Q: What is the target, and where is its site?

A: It is a DUF4440 domain-containing protein from Actinomycetes, possibly just one domain of it. The site spans helices, strands and loops, mixing hydrophobic and charged side chains.

Q: The target sequence is: MSPEAQILAGLDDMYDAFLAGDRARFDIHLDAAVTTWESGLPGLLDRARLDAMRDARSPGRPGGISRLQVDPQQVDVWGEHAVARYLLTVHPEQGEQERARVTDVLRRDGAGWRIVHHHAETRPGAWGEA

The starting design, a 69-residue minibinder, is: MNALEFILRLKREPFLGNPLTAEEVERLEAGVEGLEDDDEILEVFRRVFSDEFNDEFFDFIEEQFHAAR

Here is the predicted structure of the unmutated complex.
């Protein structure tokens, strides 16, 4: 399996883990020092902030996201580093879907690829729809 | 960014972990309806989240809300 295919399979597993409420499986795909820029939140989230937000929640969330769809645009691999660019379509249980442009920076970590930085940008109206 | 858009972002970002409950979304949306003052809007956030989140989380939310304006 090519590194590009491994990376894309990892992204699919990560988002499936989110839908399953499986934080441990989700976090397999994150570097210990991951950072994120989330759409509409201008501050850089480090791992401690990300953990604090996720620790503050009770499990069993109703009315959330019903499906997450990854549409790869381009994956570049340079040795043990990579950049994955994809569209992420968020299908809520209620209401209109949203689509984000996502850039993930990844590093190979023995057993697989870990995201070191995640940048998501969502806009009103779906990206790339006519 | 208005308050309803900010709430939507908190609700739909997978990396932020669990989305807001339907009850929390209803309380936030109802509480901020018609408000334009940032301090009043943030007080609604503090009331809705007060039992489940610590002060560091509220400080972060306040910081992000102001920066997203």
């Amino acid at each position: 399996m090519s590194p590009e295919a491994q990376i894309l399979a990892g992204l699919d597993d990560m988002y499936d883990a989110f839908l399953a409420g499986d934080r441990a499986r989700f976090d397999i795909h994150l570097d210990a020092a991951v950072t994120t820029w989330e759409s509409g939140l201008p501050g850089l989230l480090d791992r401690a902030r990300l953990d604090a937000m996720r620790d503050a929640r009770s499990p069993g969330r109703p009315g959330g996201i019903s499906r997450l769809q990854v549409d790869p645009q381009q994956v570049d691999v340079w040795g043990e580093h990579a950049v994955a660019r994809y569209l992420l379509t968020v299908h809520p249980e209620q209401g209109e879907q949203e689509r984000a442009r996502v850039t993930d920076v990844l590093r190979r970590d023995g057993a697989g690829w870990r995201i070191v930085h995640h940048h998501a940008e969502t806009r009103p109206g779906a990206w790339g729809e006519a | 960014m208005n308050a309803l858009e900010f709430i939507l972002r908190l609700k739909r970002e997978p990396f932020l972990g669990n989305p807001l409950t339907a009850e929390e979304v209803e309380r936030l949306e109802a509480g901020v309806e018609g408000l334009e003052d940032d301090d009043e809007i943030l007080e609604v956030f503090r009331r809705v989240f007060s039992d489940e989140f610590n002060d560091e989380f509220f400080d972060f939310i306040e910081e992000q809300f102001h920066a997203a304006r």

How are mutations judged?

A: Each design is compared with the parent sequence, the best one so far. All structures and effects are computed, not measured.

Q: What does F15Q+N18Q+A22L+E52D do?

A: It is predicted to destabilize the complex. In the parent, the binder's loop residue F15 fills a pocket of target M14, Y15, F26, L30 and H118, while binder N18 and E52 contact target R57. Glutamine may be too polar for that pocket, but the new pose is uncertain and no mutation is isolated.

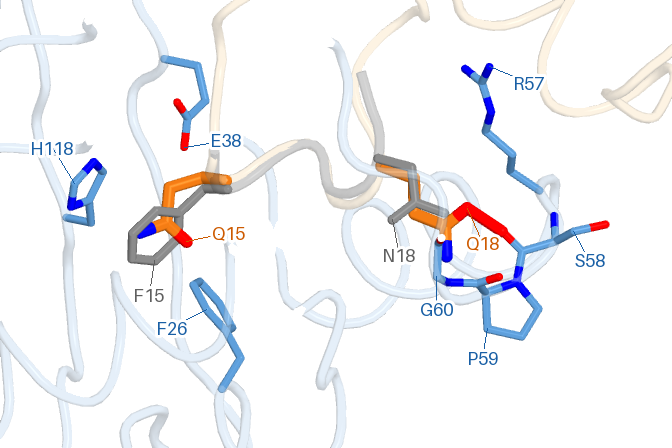
F15Q and N18Q near target F26, R57 and H118, with old side chains gray, new ones orange and target residues blue. Each close-up shows one of several predicted models, with close polar atoms joined by dashes; the text goes by what most predictions agree on, which may be fewer bonds.

Q: And F15N+L16I?

A: Predicted affinity is lower. The binder gives up the same aromatic ring and reshapes L16, which lay against target E38, L41 and M53. No reliable pose emerges, though a small polar asparagine plausibly fills the pocket poorly.

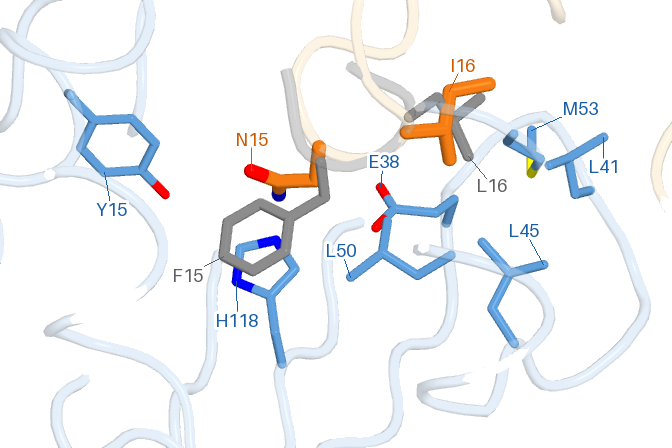
F15N and L16I with target Y15, E38, L41 and M53.

Q: What about L20P+F60L?

A: The modelled interaction is about as strong as before. Binder L20 only grazed target R57, whereas F60, in the fourth helix, rested on target L45, R49 and M53. Leucine keeps that position hydrophobic, but its placement is uncertain.

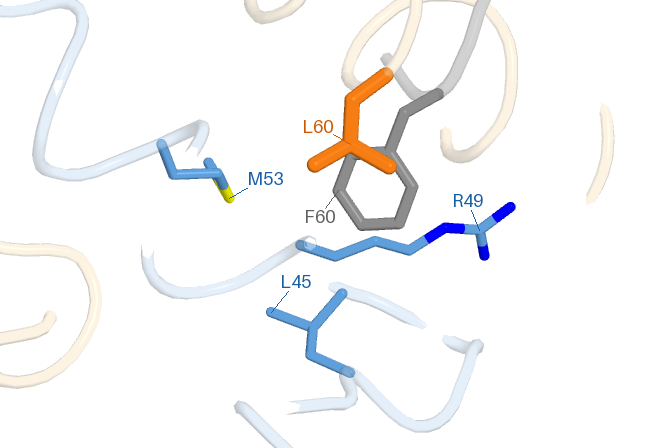
F60L beside target L45, R49 and M53.

Q: How does E13S+F15E+P19S+A67R fare?

A: It is computed to be unfavorable. Binder E13 sat near the like-charged target E38, P19 brushed target F18 and R57, and A67 touched target P42. Putting a charge into the hydrophobic pocket at binder position 15 is a likely cost, though there is no dependable pose to confirm it.

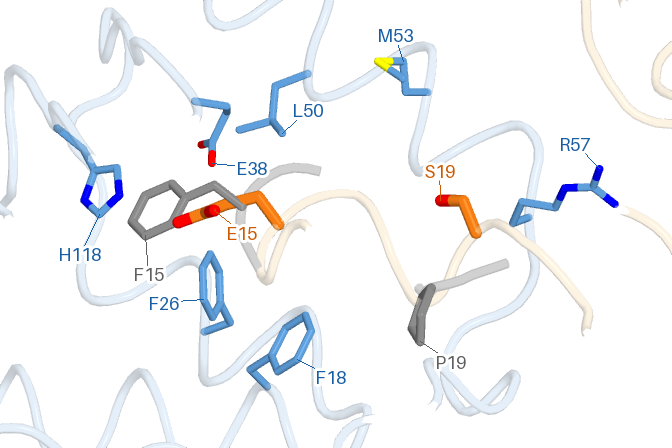
F15E and P19S with target F18, F26, E38 and R57.

Q: And F15M alone?

A: Predicted affinity is essentially unchanged. The pose is unresolved, but methionine is hydrophobic like the phenylalanine it replaces, suggesting that the pocket does not require a ring. The starting design remains the parent.

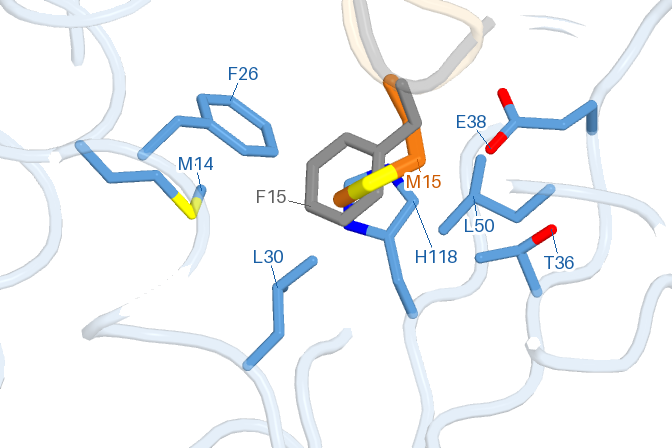
F15M among target M14, F26, L30 and H118.

Q: What happens with F15W+P19N?

A: The modelled interaction gets stronger, and this becomes the parent sequence. Binder W15 keeps the pocket contacts, reaches target L50 and I115, and hydrogen-bonds to target Y15. Binder N19 lies against target G63 and I65, and its backbone hydrogen-bonds to target R57, which proline, lacking an amide hydrogen, barely reached. Either mutation could account for the gain.

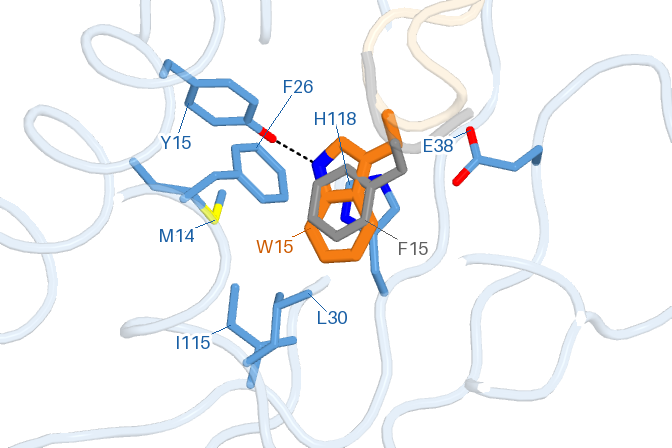
F15W among target Y15, F26, I115 and H118.

Q: What does N19S do?

A: It is computed to be neutral and is not kept. Serine retains the backbone bond to target R57 but loses the packing on target G63 and I65, and binder E52 loses a salt bridge to target R61. Those contacts seem dispensable in this parent.

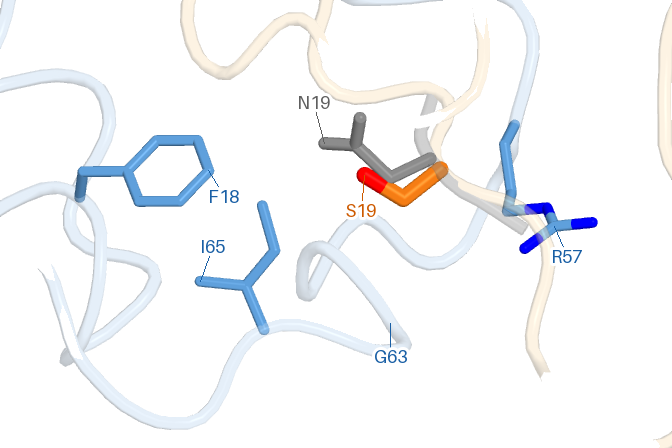
N19S near target R57, G63 and I65.

Q: And F53L+Q64R?

A: The pair is predicted to destabilize the complex. Binder F53 covered target A56 and R57, while Q64 lay on target L41 and P42 and hydrogen-bonded to the G43 backbone. A smaller leucine or a long, charged arginine could disturb these fits, but the new arrangement is unclear.

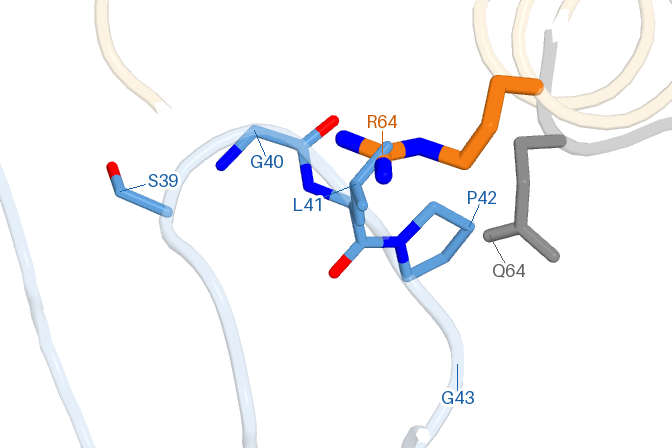
Q64R, laid onto the earlier design's pose, beside target L41, P42 and G43.

Q: What about E13T+N19K?

A: Predicted affinity falls. Despite the nearby like charge, binder E13 packed on target E38 and S39 and hydrogen-bonded to the S39 backbone. Lysine at binder position 19 would bring a positive charge toward target R57. Without a trustworthy pose, either explanation is tentative.

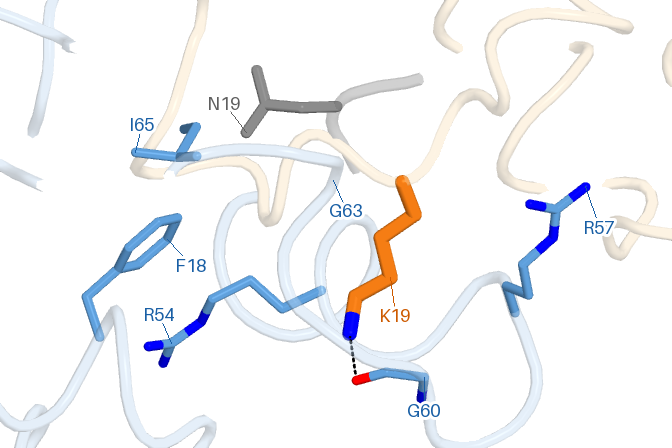
N19K with target R54, R57, G63 and I65.

Q: How does R9E+N18S+E52Y+F57V compare?

A: The modelled interaction gets weaker. Binder E52 formed salt bridges with target R57 and R61, which tyrosine cannot replace. Binder R9 touched target G40, N18 bonded to the target M53 backbone, and F57 covered target M53 and A56. The pose is uncertain, and the losses cannot be separated.

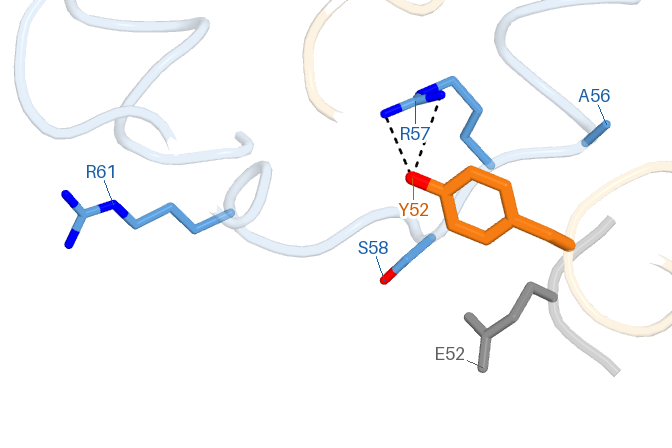
E52Y near target R57, S58 and R61.

Q: And N18Q alone?

A: Predicted affinity holds steady, so the parent stays. The longer amide keeps the hydrogen bond to the target M53 backbone and adds packing there, while binder W15 loses packing on target Y15.

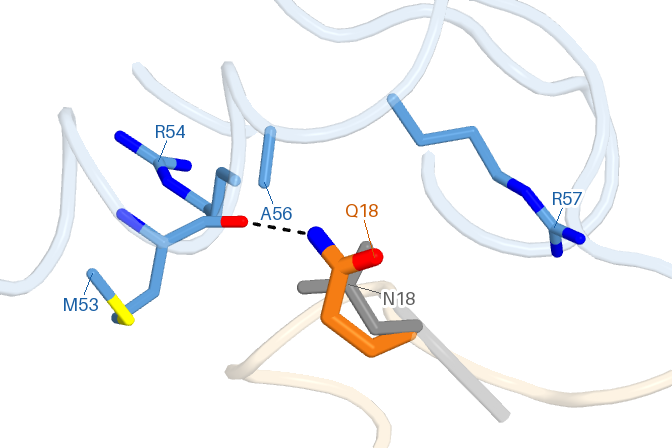
N18Q beside target M53, R54 and R57.

Q: What does W15M+N18T+A22G+F57Y do?

A: It is predicted to stabilize the complex greatly and becomes the parent sequence. Binder M15 keeps target F26, L30, L50 and H118, trading M14, Y15 and I115 for T36 and E38. Binder T18 loses the bond to target M53, G22 barely reaches target Q94, and Y57 packs as phenylalanine did. Elsewhere, binder K11 gains a salt bridge to target E98, R12 meets target I65, and P14 meets target Y15. The loop may settle better, but no single mutation can be credited.

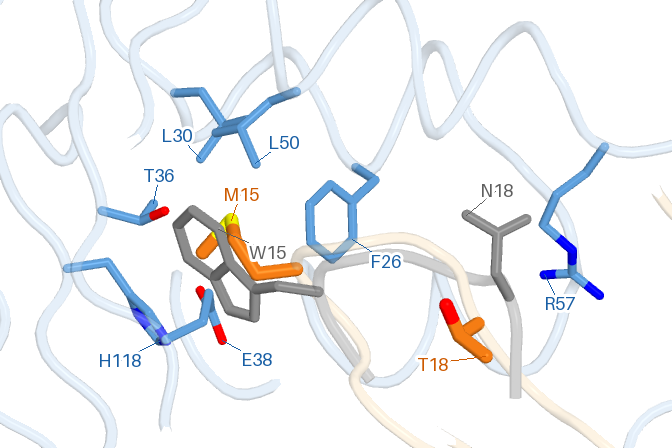
W15M and N18T with target F26, L30, E38, R57 and H118.

Q: What about T21A?

A: Predicted affinity is much lower. Binder T21 nestled against target G63 and G64, which alanine hardly touches, and binder N19 loses its backbone-to-backbone bond with target G64. Glycines leave the main chain exposed, so threonine's extra bulk probably helps hold the two loops together.

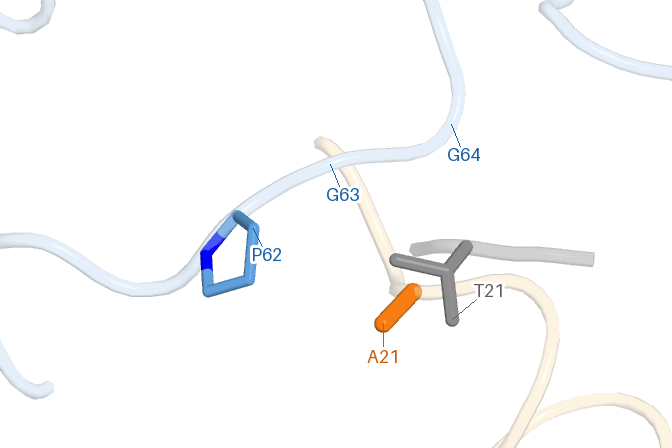
T21A against target P62, G63 and G64.

Q: And E13N?

A: It is computed to be favorable and joins the parent sequence. The binder's glutamate sat near the like-charged target E38, whereas asparagine hydrogen-bonds to it, likely turning repulsion into attraction. Binder E26 also gains a hydrogen bond to target Q94.

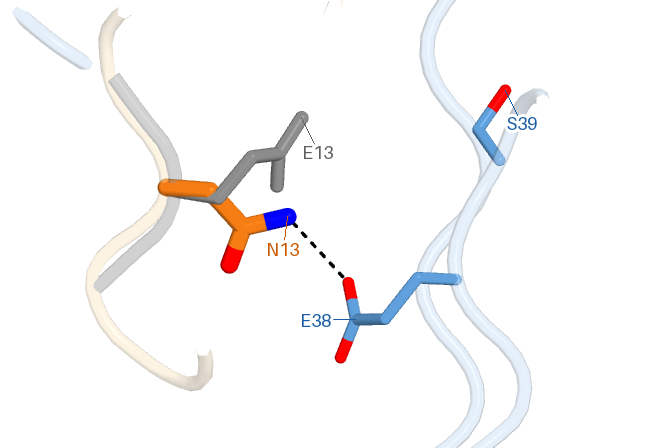
E13N beside target E38 and S39.

Q: How does E56K+E63R fare?

A: The modelled interaction gets far weaker. Binder E63 formed a salt bridge with target R49, while E56 only skimmed target A52 and M53. Neither replacement makes a steady contact, and binder F60 loses target L41. Repulsion from target R49 is a plausible cause, though both charges reverse together.

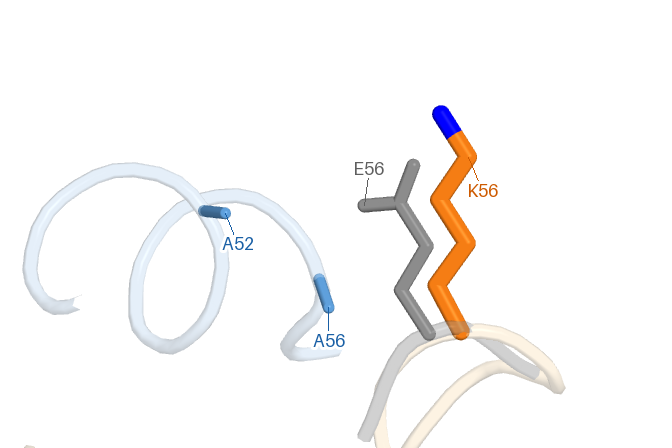
E56K near target A52 and A56.

Q: What happens with F6P+E24M+E26D+E52V?

A: It is predicted to destabilize the complex severely. Binder E24 and E52 lose their salt bridges to the target's R57 and R61 patch, although V52 keeps backbone bonding to target S58 and binder D51 picks up R61. The shorter binder D26 misses target Q94. Binder P6 touches target G40 instead of L41 and may distort the first helix. Any of these could contribute.

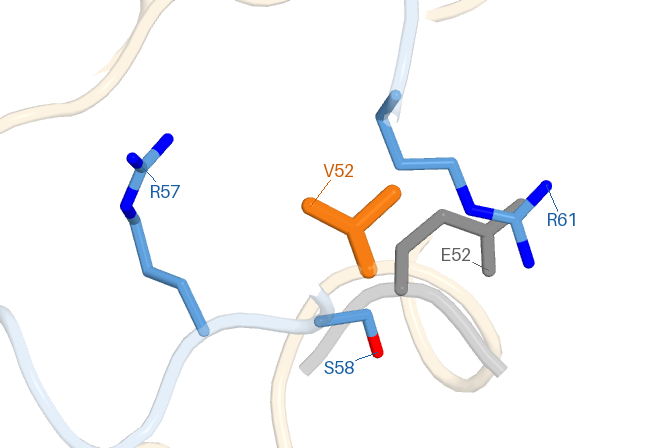
E52V near target R57, S58 and R61.

Q: And R12N+A67V?

A: Predicted affinity is lower. Binder R12 lay along target I65 and P92, while asparagine shifts to target V90 and E98, hydrogen-bonding to the latter. Binder V67 packs more closely on target P42. However, binder N19 loses target F18 and its backbone bond with G64, so a loosened loop may outweigh the new contacts.

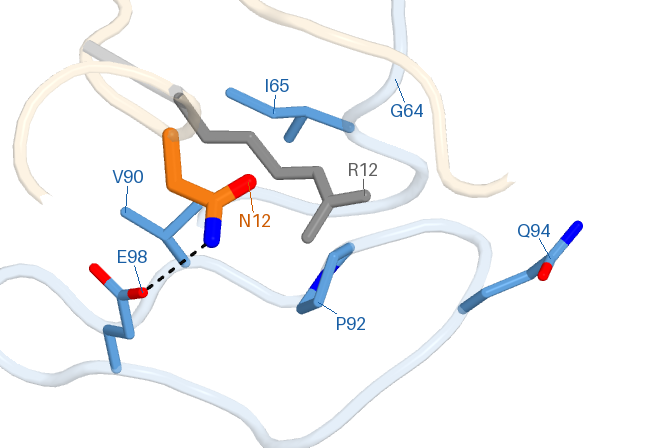
R12N among target I65, V90, P92 and E98.

Q: Which design is best overall?

A: The one carrying E13N+F15M+N18T+P19N+A22G+F57Y, with a confidently modelled interface and much higher predicted affinity than the start.

Its sequence is: MNALEFILRLKRNPMLGTNLTGEEVERLEAGVEGLEDDDEILEVFRRVFSDEFNDEYFDFIEEQFHAAR

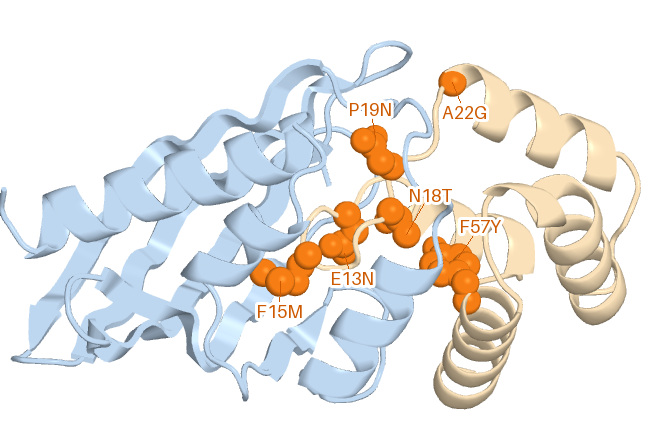
The whole final complex, target pale blue and binder pale orange, with side chains that differ from the start as orange spheres.

Q: What does this target want from a binder?

A: The predictions favor a hydrophobic side chain at binder position 15, in the pocket around target F26, L30 and H118. Phenylalanine, tryptophan and methionine all serve, while every design with glutamine, asparagine or glutamate there fares worse, always alongside other mutations. The clearest single preferences are threonine over alanine at binder position 21, against the target's glycine loop, and neutral asparagine over glutamate at 13, facing target E38.

Evidence from combined mutations also favors acidic binder residues at 24, 52 and 63, facing target R57, R61 and R49, along with the long R12 and a small polar residue at 19. Binder F6, L10, Y57 and F60 supply hydrophobic cover over target L41 and M53. The predictions argue against polar groups in the pocket, positive charges facing the target's arginines, and mutations that loosen the binder's hold on target G63 to I65.